Side-chain variants of a minibinder against a DUF1214 domain-containing protein

A phenylalanine on a strand of the target, a bacterial DUF1214 domain-containing protein, marks a site where aromatic rings lie among charged loop residues. A 79-residue helical minibinder was modelled against this surface. All structures and binding effects described here were predicted by computation, and none was measured.

Target sequence: MVGELFEFRNYGIPLAHHWSTQRTGAAFGTDYLMRTAVAKSNIFVNTANETTYYYQDLDDQGERLNGSRTYTMHFEAGQLPPVRGFWSLTVYNKHHFFHPNELDRFSLGTKNKNLAYGQDGSLTLTVGGEAPSDPALHANWLPAPDEEFTLYLRAYWPDTSIVEGSWQPPAVARS

Starting binder: HNHNYASIPEFQALYRSLLAKAGDPRNSIRQRFVYSHKAEEAEDLLDLYAVTDDPEVREFILRNLQNIMDYVKADDAAQ

The predicted pose of the binder on its target:
Amino acid sequence: MVGELFEFRNYGIPLAHHWSTQRTGAAFGTDYLMRTAVAKSNIFVNTANETTYYYQDLDDQGERLNGSRTYTMHFEAGQLPPVRGFWSLTVYNKHHFFHPNELDRFSLGTKNKNLAYGQDGSLTLTVGGEAPSDPALHANWLPAPDEEFTLYLRAYWPDTSIVEGSWQPPAVARS
Amino acid sequence: HNHNYASIPEFQALYRSLLAKAGDPRNSIRQRFVYSHKAEEAEDLLDLYAVTDDPEVREFILRNLQNIMDYVKADDAAQ
């Protein structure tokens, strides 16, 4: 019913670590992408000056993200998404629905004032179905459903390094 | 100048409407996908608006919330 239509693998411009992005202000590349991804492309029609989206269906080993596993994303010091506005990392279930009533925390990003940084200024987020055993890491934990899921990284009012592509999201690594 | 944006309470109602549309099985899967994504964007924008004091960022937020509202109005009229 929804599987093939909502499989976002390799749509748009491929980036490192299996991430993908969409070109803003231009066509979505090809007619077949526009036609086969009509529902998906509605969320990516935006200007580069306002919002850039990155999406990830796969971990760094090329396997479908699944909340039965735990993953990490590591941003080196000074390498948070470079934005004037804000950034947000969001979990969507395999149908790409935001489930408003079952997850207390659907995203992590600039709005989260209690993120725990490493002594070197780096930030490590964890994504998965189980909370980290270390309570100090709960602020950096983004719960994922115990099923296939997709990550979206949104950059609102991005700097030129996002627009020109010199900044890209880090790997989603199995832990 | 040119600040014909809806009010914050109106944008909060927009967010709740998007959540309701995303959860409504009478909407197509494609529509619910878009509504869910727009709801998340609206939530992020509203949350940031509550904590930022930079007037340029506030203007950016209101403009983007208005774009979402205009999208929903056009979508409703087309459906």
């Amino acid at each position: 019913m929804v599987g093939e239509l909502f499989e976002f693998r390799n749509y748009g411009i491929p980036l490192a670590h299996h991430w993908s992005t969409q070109r803003t202000g231009a066509a979505f590349g090809t007619d077949y992408l526009m036609r086969t991804a009509v529902a998906k492309s509605n969320i990516f029609v935006n200007t580069a000056n306002e919002t850039t989206y990155y999406y990830q269906d796969l971990d760094d080993q090329g396997e479908r993200l699944n909340g039965s596993r735990t993953y990490t994303m590591h941003f080196e010091a000074g390498q948070l998404p470079p934005v004037r506005g804000f950034w947000s990392l969001t979990v969507y279930n395999k149908h790409h629905f935001f489930h408003p009533n079952e997850l207390d925390r659907f995203s992590l990003g600039t709005k989260n004032k209690n993120l725990a940084y490493g002594q070197d200024g780096s930030l490590t987020l964890t994504v998965g179905g189980e909370a980290p055993s270390d309570p100090a890491l709960h602020a950096n934990w983004l719960p994922a459903p115990d099923e296939e899921f997709t990550l979206y990284l949104r950059a609102y009012w991005p700097d030129t390094s996002i627009v020109e592509g010199s900044w890209q999201p880090p790997a989603v690594a199995r832990s | 100048h040119n600040h014909n944006y809806a009010s914050i309470p109106e944008f909060q109602a927009l967010y709740r409407s998007l959540l309701a549309k995303a959860g409504d099985p009478r909407n197509s899967i494609r529509q619910r996908f878009v509504y869910s994504h727009k709801a998340e964007e609206a939530e992020d924008l509203l949350d940031l608006y509550a904590v930022t004091d930079d007037p340029e960022v506030r203007e950016f937020i209101l403009r983007n919330l208005q774009n979402i509202m205009d999208y929903v109005k056009a979508d409703d009229a087309a459906q």

That phenylalanine, Phe86, initially lay against Asp44, Leu45 and Leu48 of binder helix 2. This helix supplied most of the interface, with support from helices 1 and 3. Each round mutated the incumbent, the best design so far, and was compared with it.

1. L19Y, R30E, F33R and H37F together ranked about level with the start and were not kept. In binder helix 1, Tyr19 met target Pro100 and Asn101 instead of Phe98. In helix 2, Glu30 lost target Ala39, Arg33 traded target Ile43 and His96 for Phe97, and Phe37 lacked the histidine's hydrogen bonds to target Tyr92 and Arg154. Gains and losses may have cancelled.

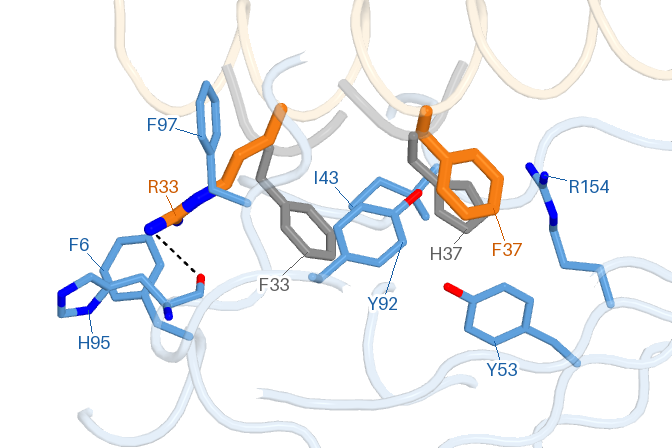
Binder F33R and H37F (old side chains gray, new orange) with target residues in blue, including Phe6, Tyr53, Phe97 and Arg154. These views use one predicted model apiece and draw its polar contacts as dashes; the text counts only contacts that most of the models share.

2. L19K, I29V, R30N and D47S left predicted affinity essentially unchanged, and the start remained the incumbent. Binder Lys19 still rested on target Phe98, while the smaller Val29 lost target Val2 and Phe6. Binder Ser47 touched target Lys111 without the aspartate's salt bridge, suggesting that this charge pair was dispensable in this combination.

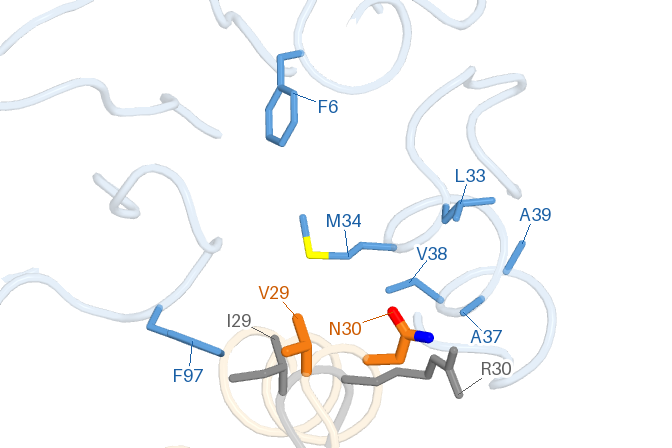
Binder R30N and I29V with target Phe6, Ala37, Ala39 and Phe97.

3. R30N alone ranked about the same and was set aside. Binder Arg30 had lain against target Ala39, whereas the shorter asparagine only grazed target Thr36. The arginine's contact apparently contributed little.

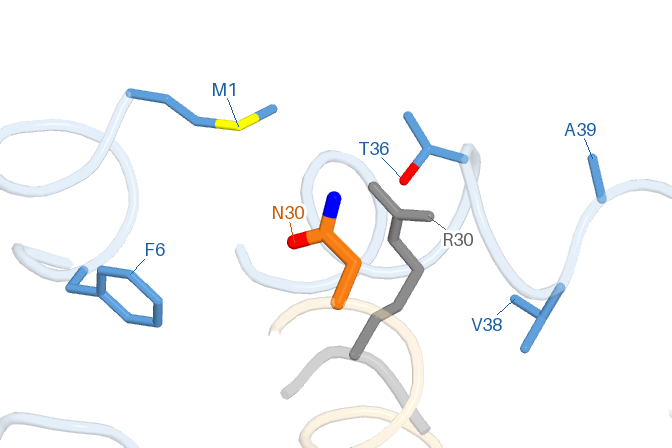
Binder R30N with target Thr36, Val38 and Ala39.

4. F33M, H37W, L45W and E56F lowered predicted affinity and were discarded. The binder could not be placed reliably, so its new contacts were unknown. Tryptophans may have crowded helix 2, and binder Phe56 could not replace the glutamate's salt bridge to target Arg84, but no single cause was isolated.

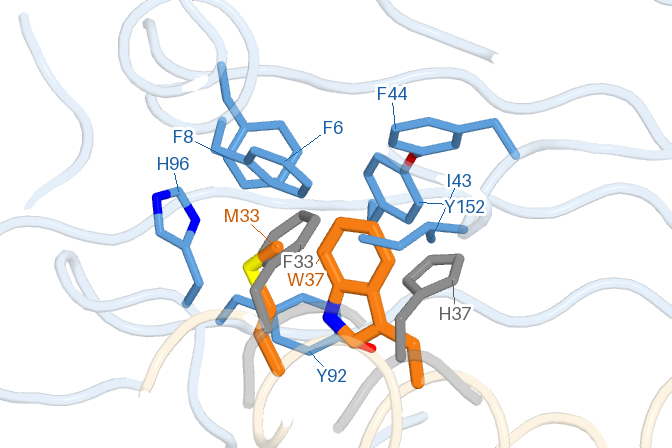
Binder H37W and F33M with target Phe6, Ile43, Tyr92 and Tyr152.

5. H37F by itself made no appreciable difference to the ranking, and the binder kept His37. The phenyl ring lay against target Tyr53, Tyr152 and Arg154, giving up hydrogen bonds to Tyr92 and Arg154. Aromatic packing, perhaps helped by a new hydrogen bond from binder Glu41 to target Tyr156, seemed to compensate.

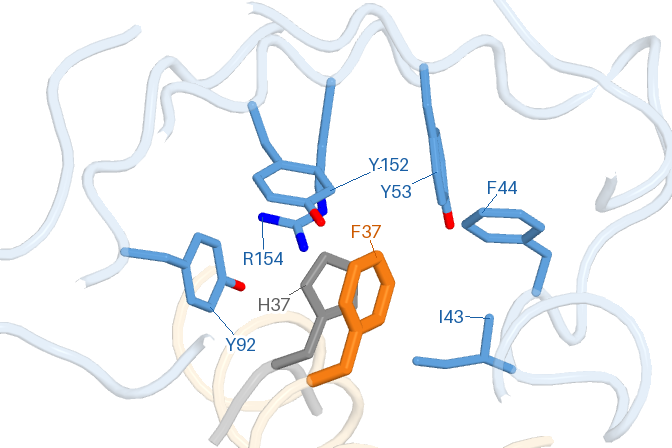
Binder H37F with target Tyr53, Tyr92, Tyr152 and Arg154.

6. F33Q raised predicted affinity and gave a new incumbent. Binder Phe33 had nestled against target Phe6, Ile43 and His96. Glutamine retained Phe6, reached Phe97 and hydrogen-bonded to the backbone of target His95. Loops often leave backbone groups available for pairing, and the amide probably gained by satisfying one, which a phenyl ring cannot do.

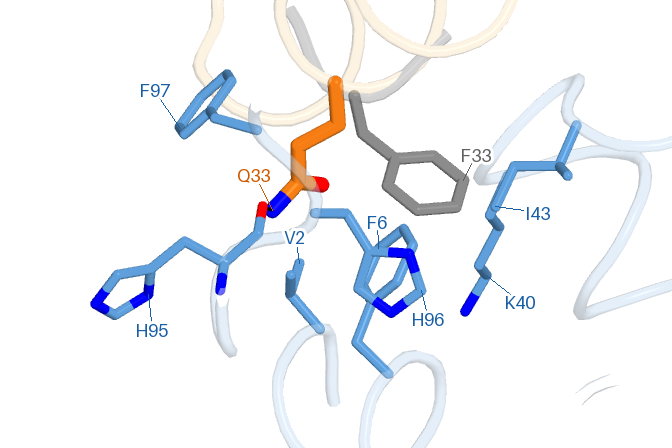
Binder F33Q with target Phe6, His95, His96 and Phe97.

7. With I29T, the design ranked alongside the incumbent, which was retained. Both isoleucine and threonine, early in binder helix 2, touched target Phe97. Their shared branched shape may have sufficed despite the difference in polarity.

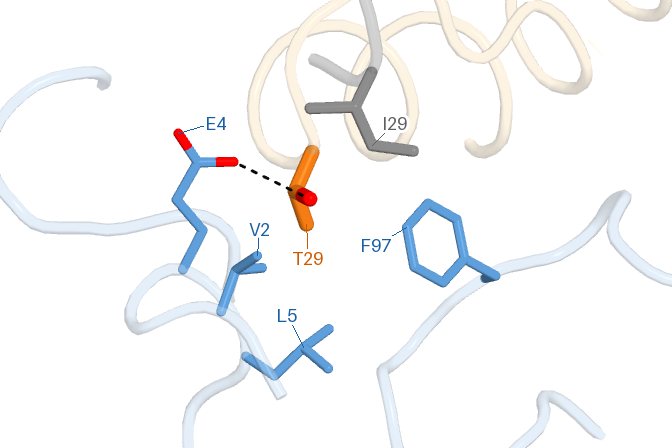
Binder I29T with target Val2, Leu5 and Phe97.

8. L48Q ranked far better and was carried forward. Binder Leu48, late in helix 2, had contacted target Phe86, Thr110 and Lys111. Glutamine stayed against Phe86 and Lys111 and added a hydrogen bond to the Lys111 backbone. The gain came although binder Asp44 lost its salt bridge to that lysine. As in round 6, the likely benefit was a neutral amide that anchored a target loop while preserving packing.

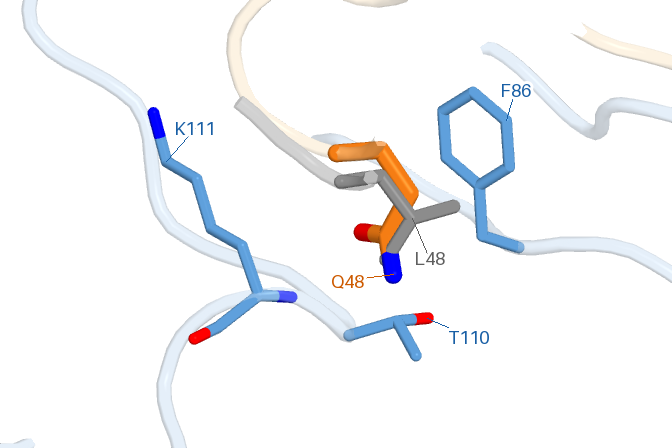
Binder L48Q with target Phe86, Thr110 and Lys111.

9. Predicted affinity after R30K was about the same, and the mutation was dropped. In the incumbent, binder Arg30 sat near the like charge of target Lys40, whereas the lysine touched target Thr36. The exchange preserved the positive charge, and the position again appeared tolerant.

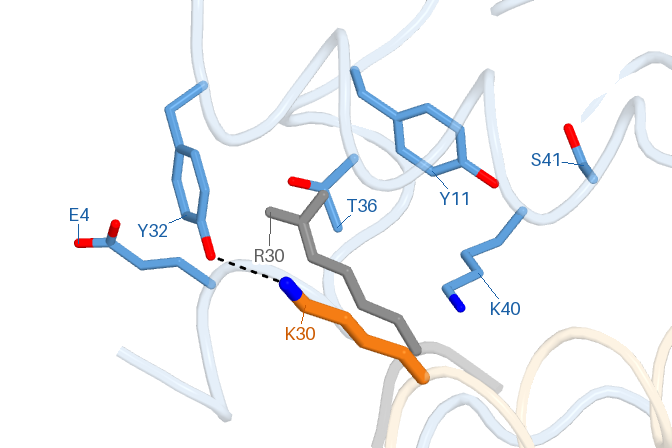
Binder R30K with target Thr36 and Lys40.

10. V34Y, E41L, D44L and N64Y ranked far worse and were rejected. In the middle of binder helix 2, Glu41 had hydrogen-bonded to target Tyr53, and Asp44 to target Ser88 and Tyr156. The leucines offered only nonpolar contact, and the binder shifted. Its Tyr64 reached target Tyr156, while its Tyr34 found no stable partner. Depriving the target hydroxyls of their partners plausibly caused the decline, although the four mutations were not separated.

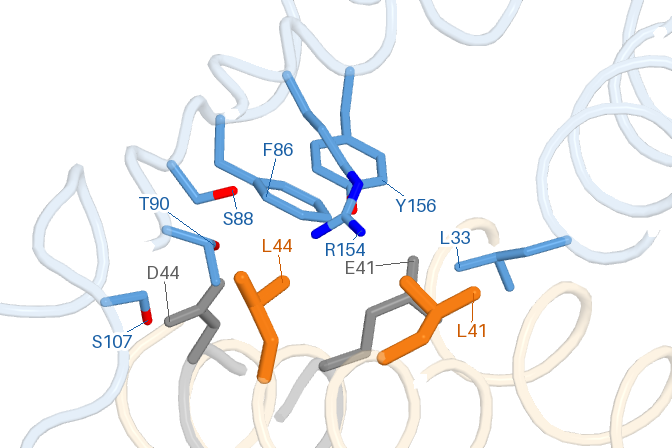
Binder D44L and E41L with target Phe86, Ser88, Arg154 and Tyr156.

11. L19Y, E40V, L45Y and D75F gave higher predicted affinity, and all four entered the incumbent. Binder Tyr19 kept target Phe98 and added Phe106. Binder Val40 sat among target Thr90, Tyr92 and Phe98, where glutamate had touched Tyr92 and Arg154. Binder Tyr45 retained the leucine's partners, target Phe86 and Tyr156, and Phe75 in helix 3 made no lasting contact. Fuller packing around target Phe98 was a reasonable explanation, but the credit belonged to the set.

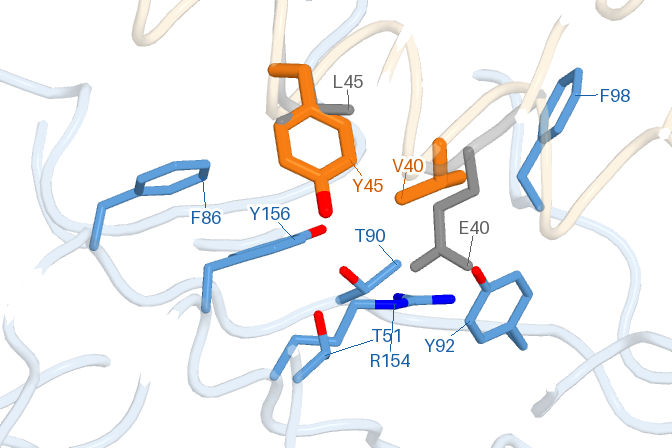
Binder E40V and L45Y with target Phe86, Thr90, Tyr92, Phe98 and Tyr156.

12. R30E did not noticeably move the ranking and was not adopted. The binder side chain exchanged contact with target Met1 for Val2. Indifference even to charge reversal suggested that position 30 formed no important electrostatic pair.

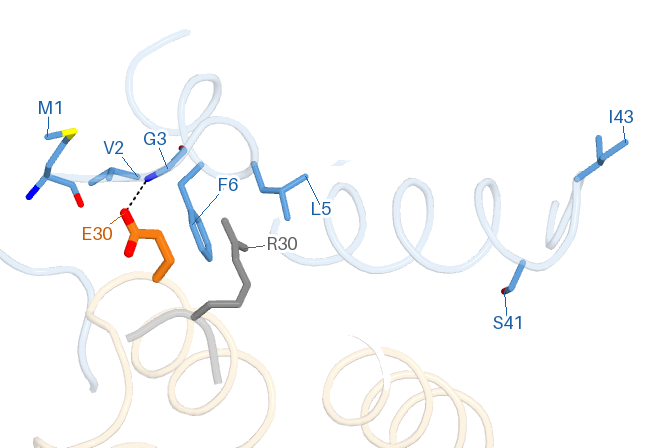
Binder R30E with target Met1 and Val2.

13. After A22L, E41V, D47Y and F60G, predicted affinity was far lower, so the incumbent stood. Binder Val41 lost the hydrogen bond to target Tyr53 and the salt bridge to Arg154, and binder Tyr47 merely brushed target Lys111. In helix 3, Gly60 removed a ring that had lain against target Glu50, Phe86, Tyr156 and Trp157; glycine also tends to destabilize helices. The binder moved, and its residues 19 and 22 left target Phe98. Any of these losses could have contributed.

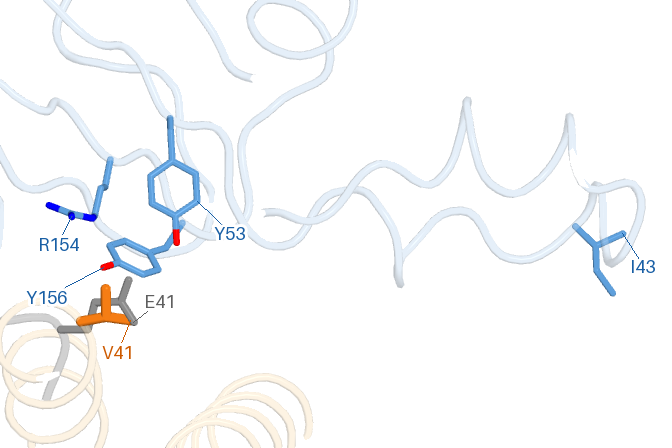
Binder E41V with target Tyr53 and Arg154.

14. H37F, now in the later incumbent, again ranked about equally and was not retained. Binder Phe37 preserved contact with target Ile43, Tyr92 and Tyr152 and added Phe44, but lost a hydrogen bond to the target His96 backbone. Extra packing once more appeared to offset a polar contact.

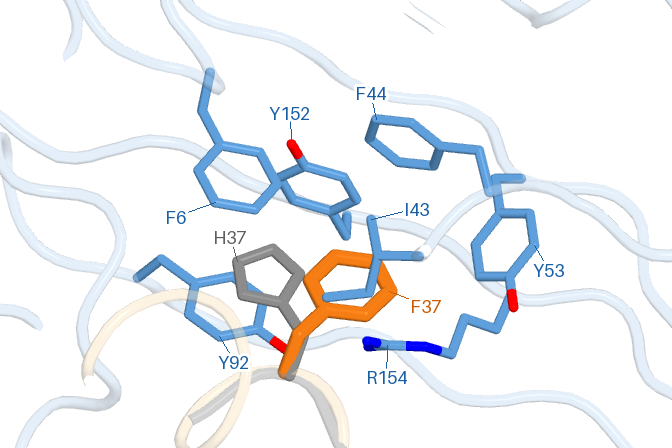
Binder H37F with target Ile43, Phe44, Tyr92 and Tyr152.

15. The combination of V40Q, D47E, Q48D and F60V ranked far worse and was discarded. Binder Glu47 preserved the salt bridge to target Lys111, and binder Gln40 traded packing against target Tyr92 for a hydrogen bond to Ser107. The shorter, charged Asp48 lost the bond to the target Lys111 backbone, while Val60 kept only target Trp157, and the binder settled differently. The losses at 48 and 60 were the likeliest causes, consistent with rounds 8 and 13.

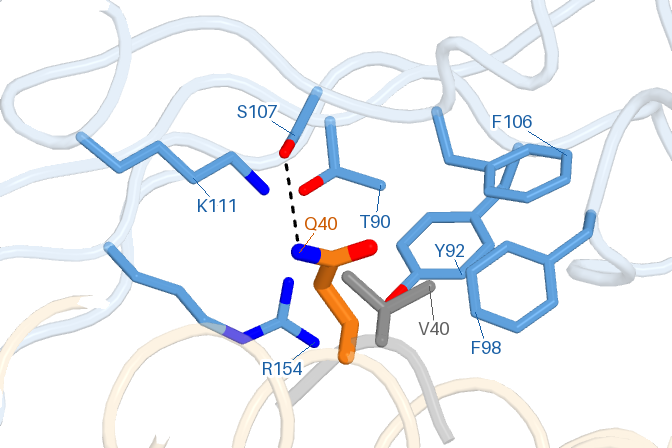
Binder V40Q with target Thr90, Tyr92, Phe98 and Ser107.

The best design overall came from round 11. It carried L19Y, F33Q, E40V, L45Y, L48Q and D75F, ranked far better than the start, and had a confidently predicted interface.

Final binder: HNHNYASIPEFQALYRSLYAKAGDPRNSIRQRQVYSHKAVEAEDYLDQYAVTDDPEVREFILRNLQNIMDYVKAFDAAQ

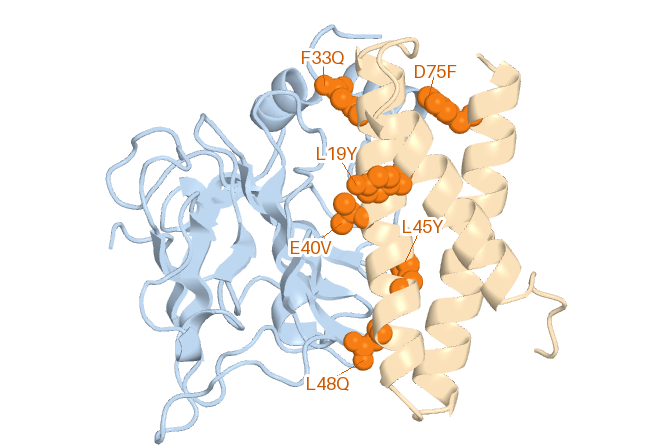
The final complex, with the target pale blue, the binder pale orange and side chains differing from the start as orange spheres.

The predictions favored a binder helix that covered the target's aromatic residues while hydrogen-bonding to its loop backbones. The clearest evidence was for glutamine at binder positions 48 and 33, paired with target Lys111 and His95, respectively. Grouped mutations gave less direct support for acidic side chains at binder positions 41 and 44, facing target hydroxyls and basic residues, and for a large aromatic at 60. Binder Tyr19, Val40 and Tyr45 were favored as part of a set, around target Phe98 and Phe86.

Binder position 37 accepted histidine or phenylalanine, 29 accepted isoleucine or threonine, and 30 tolerated either charge. The predictions disfavored combinations that made the binder's central acids hydrophobic, shrank its Phe60, or put tryptophans at 37 and 45 while removing the acid at 56.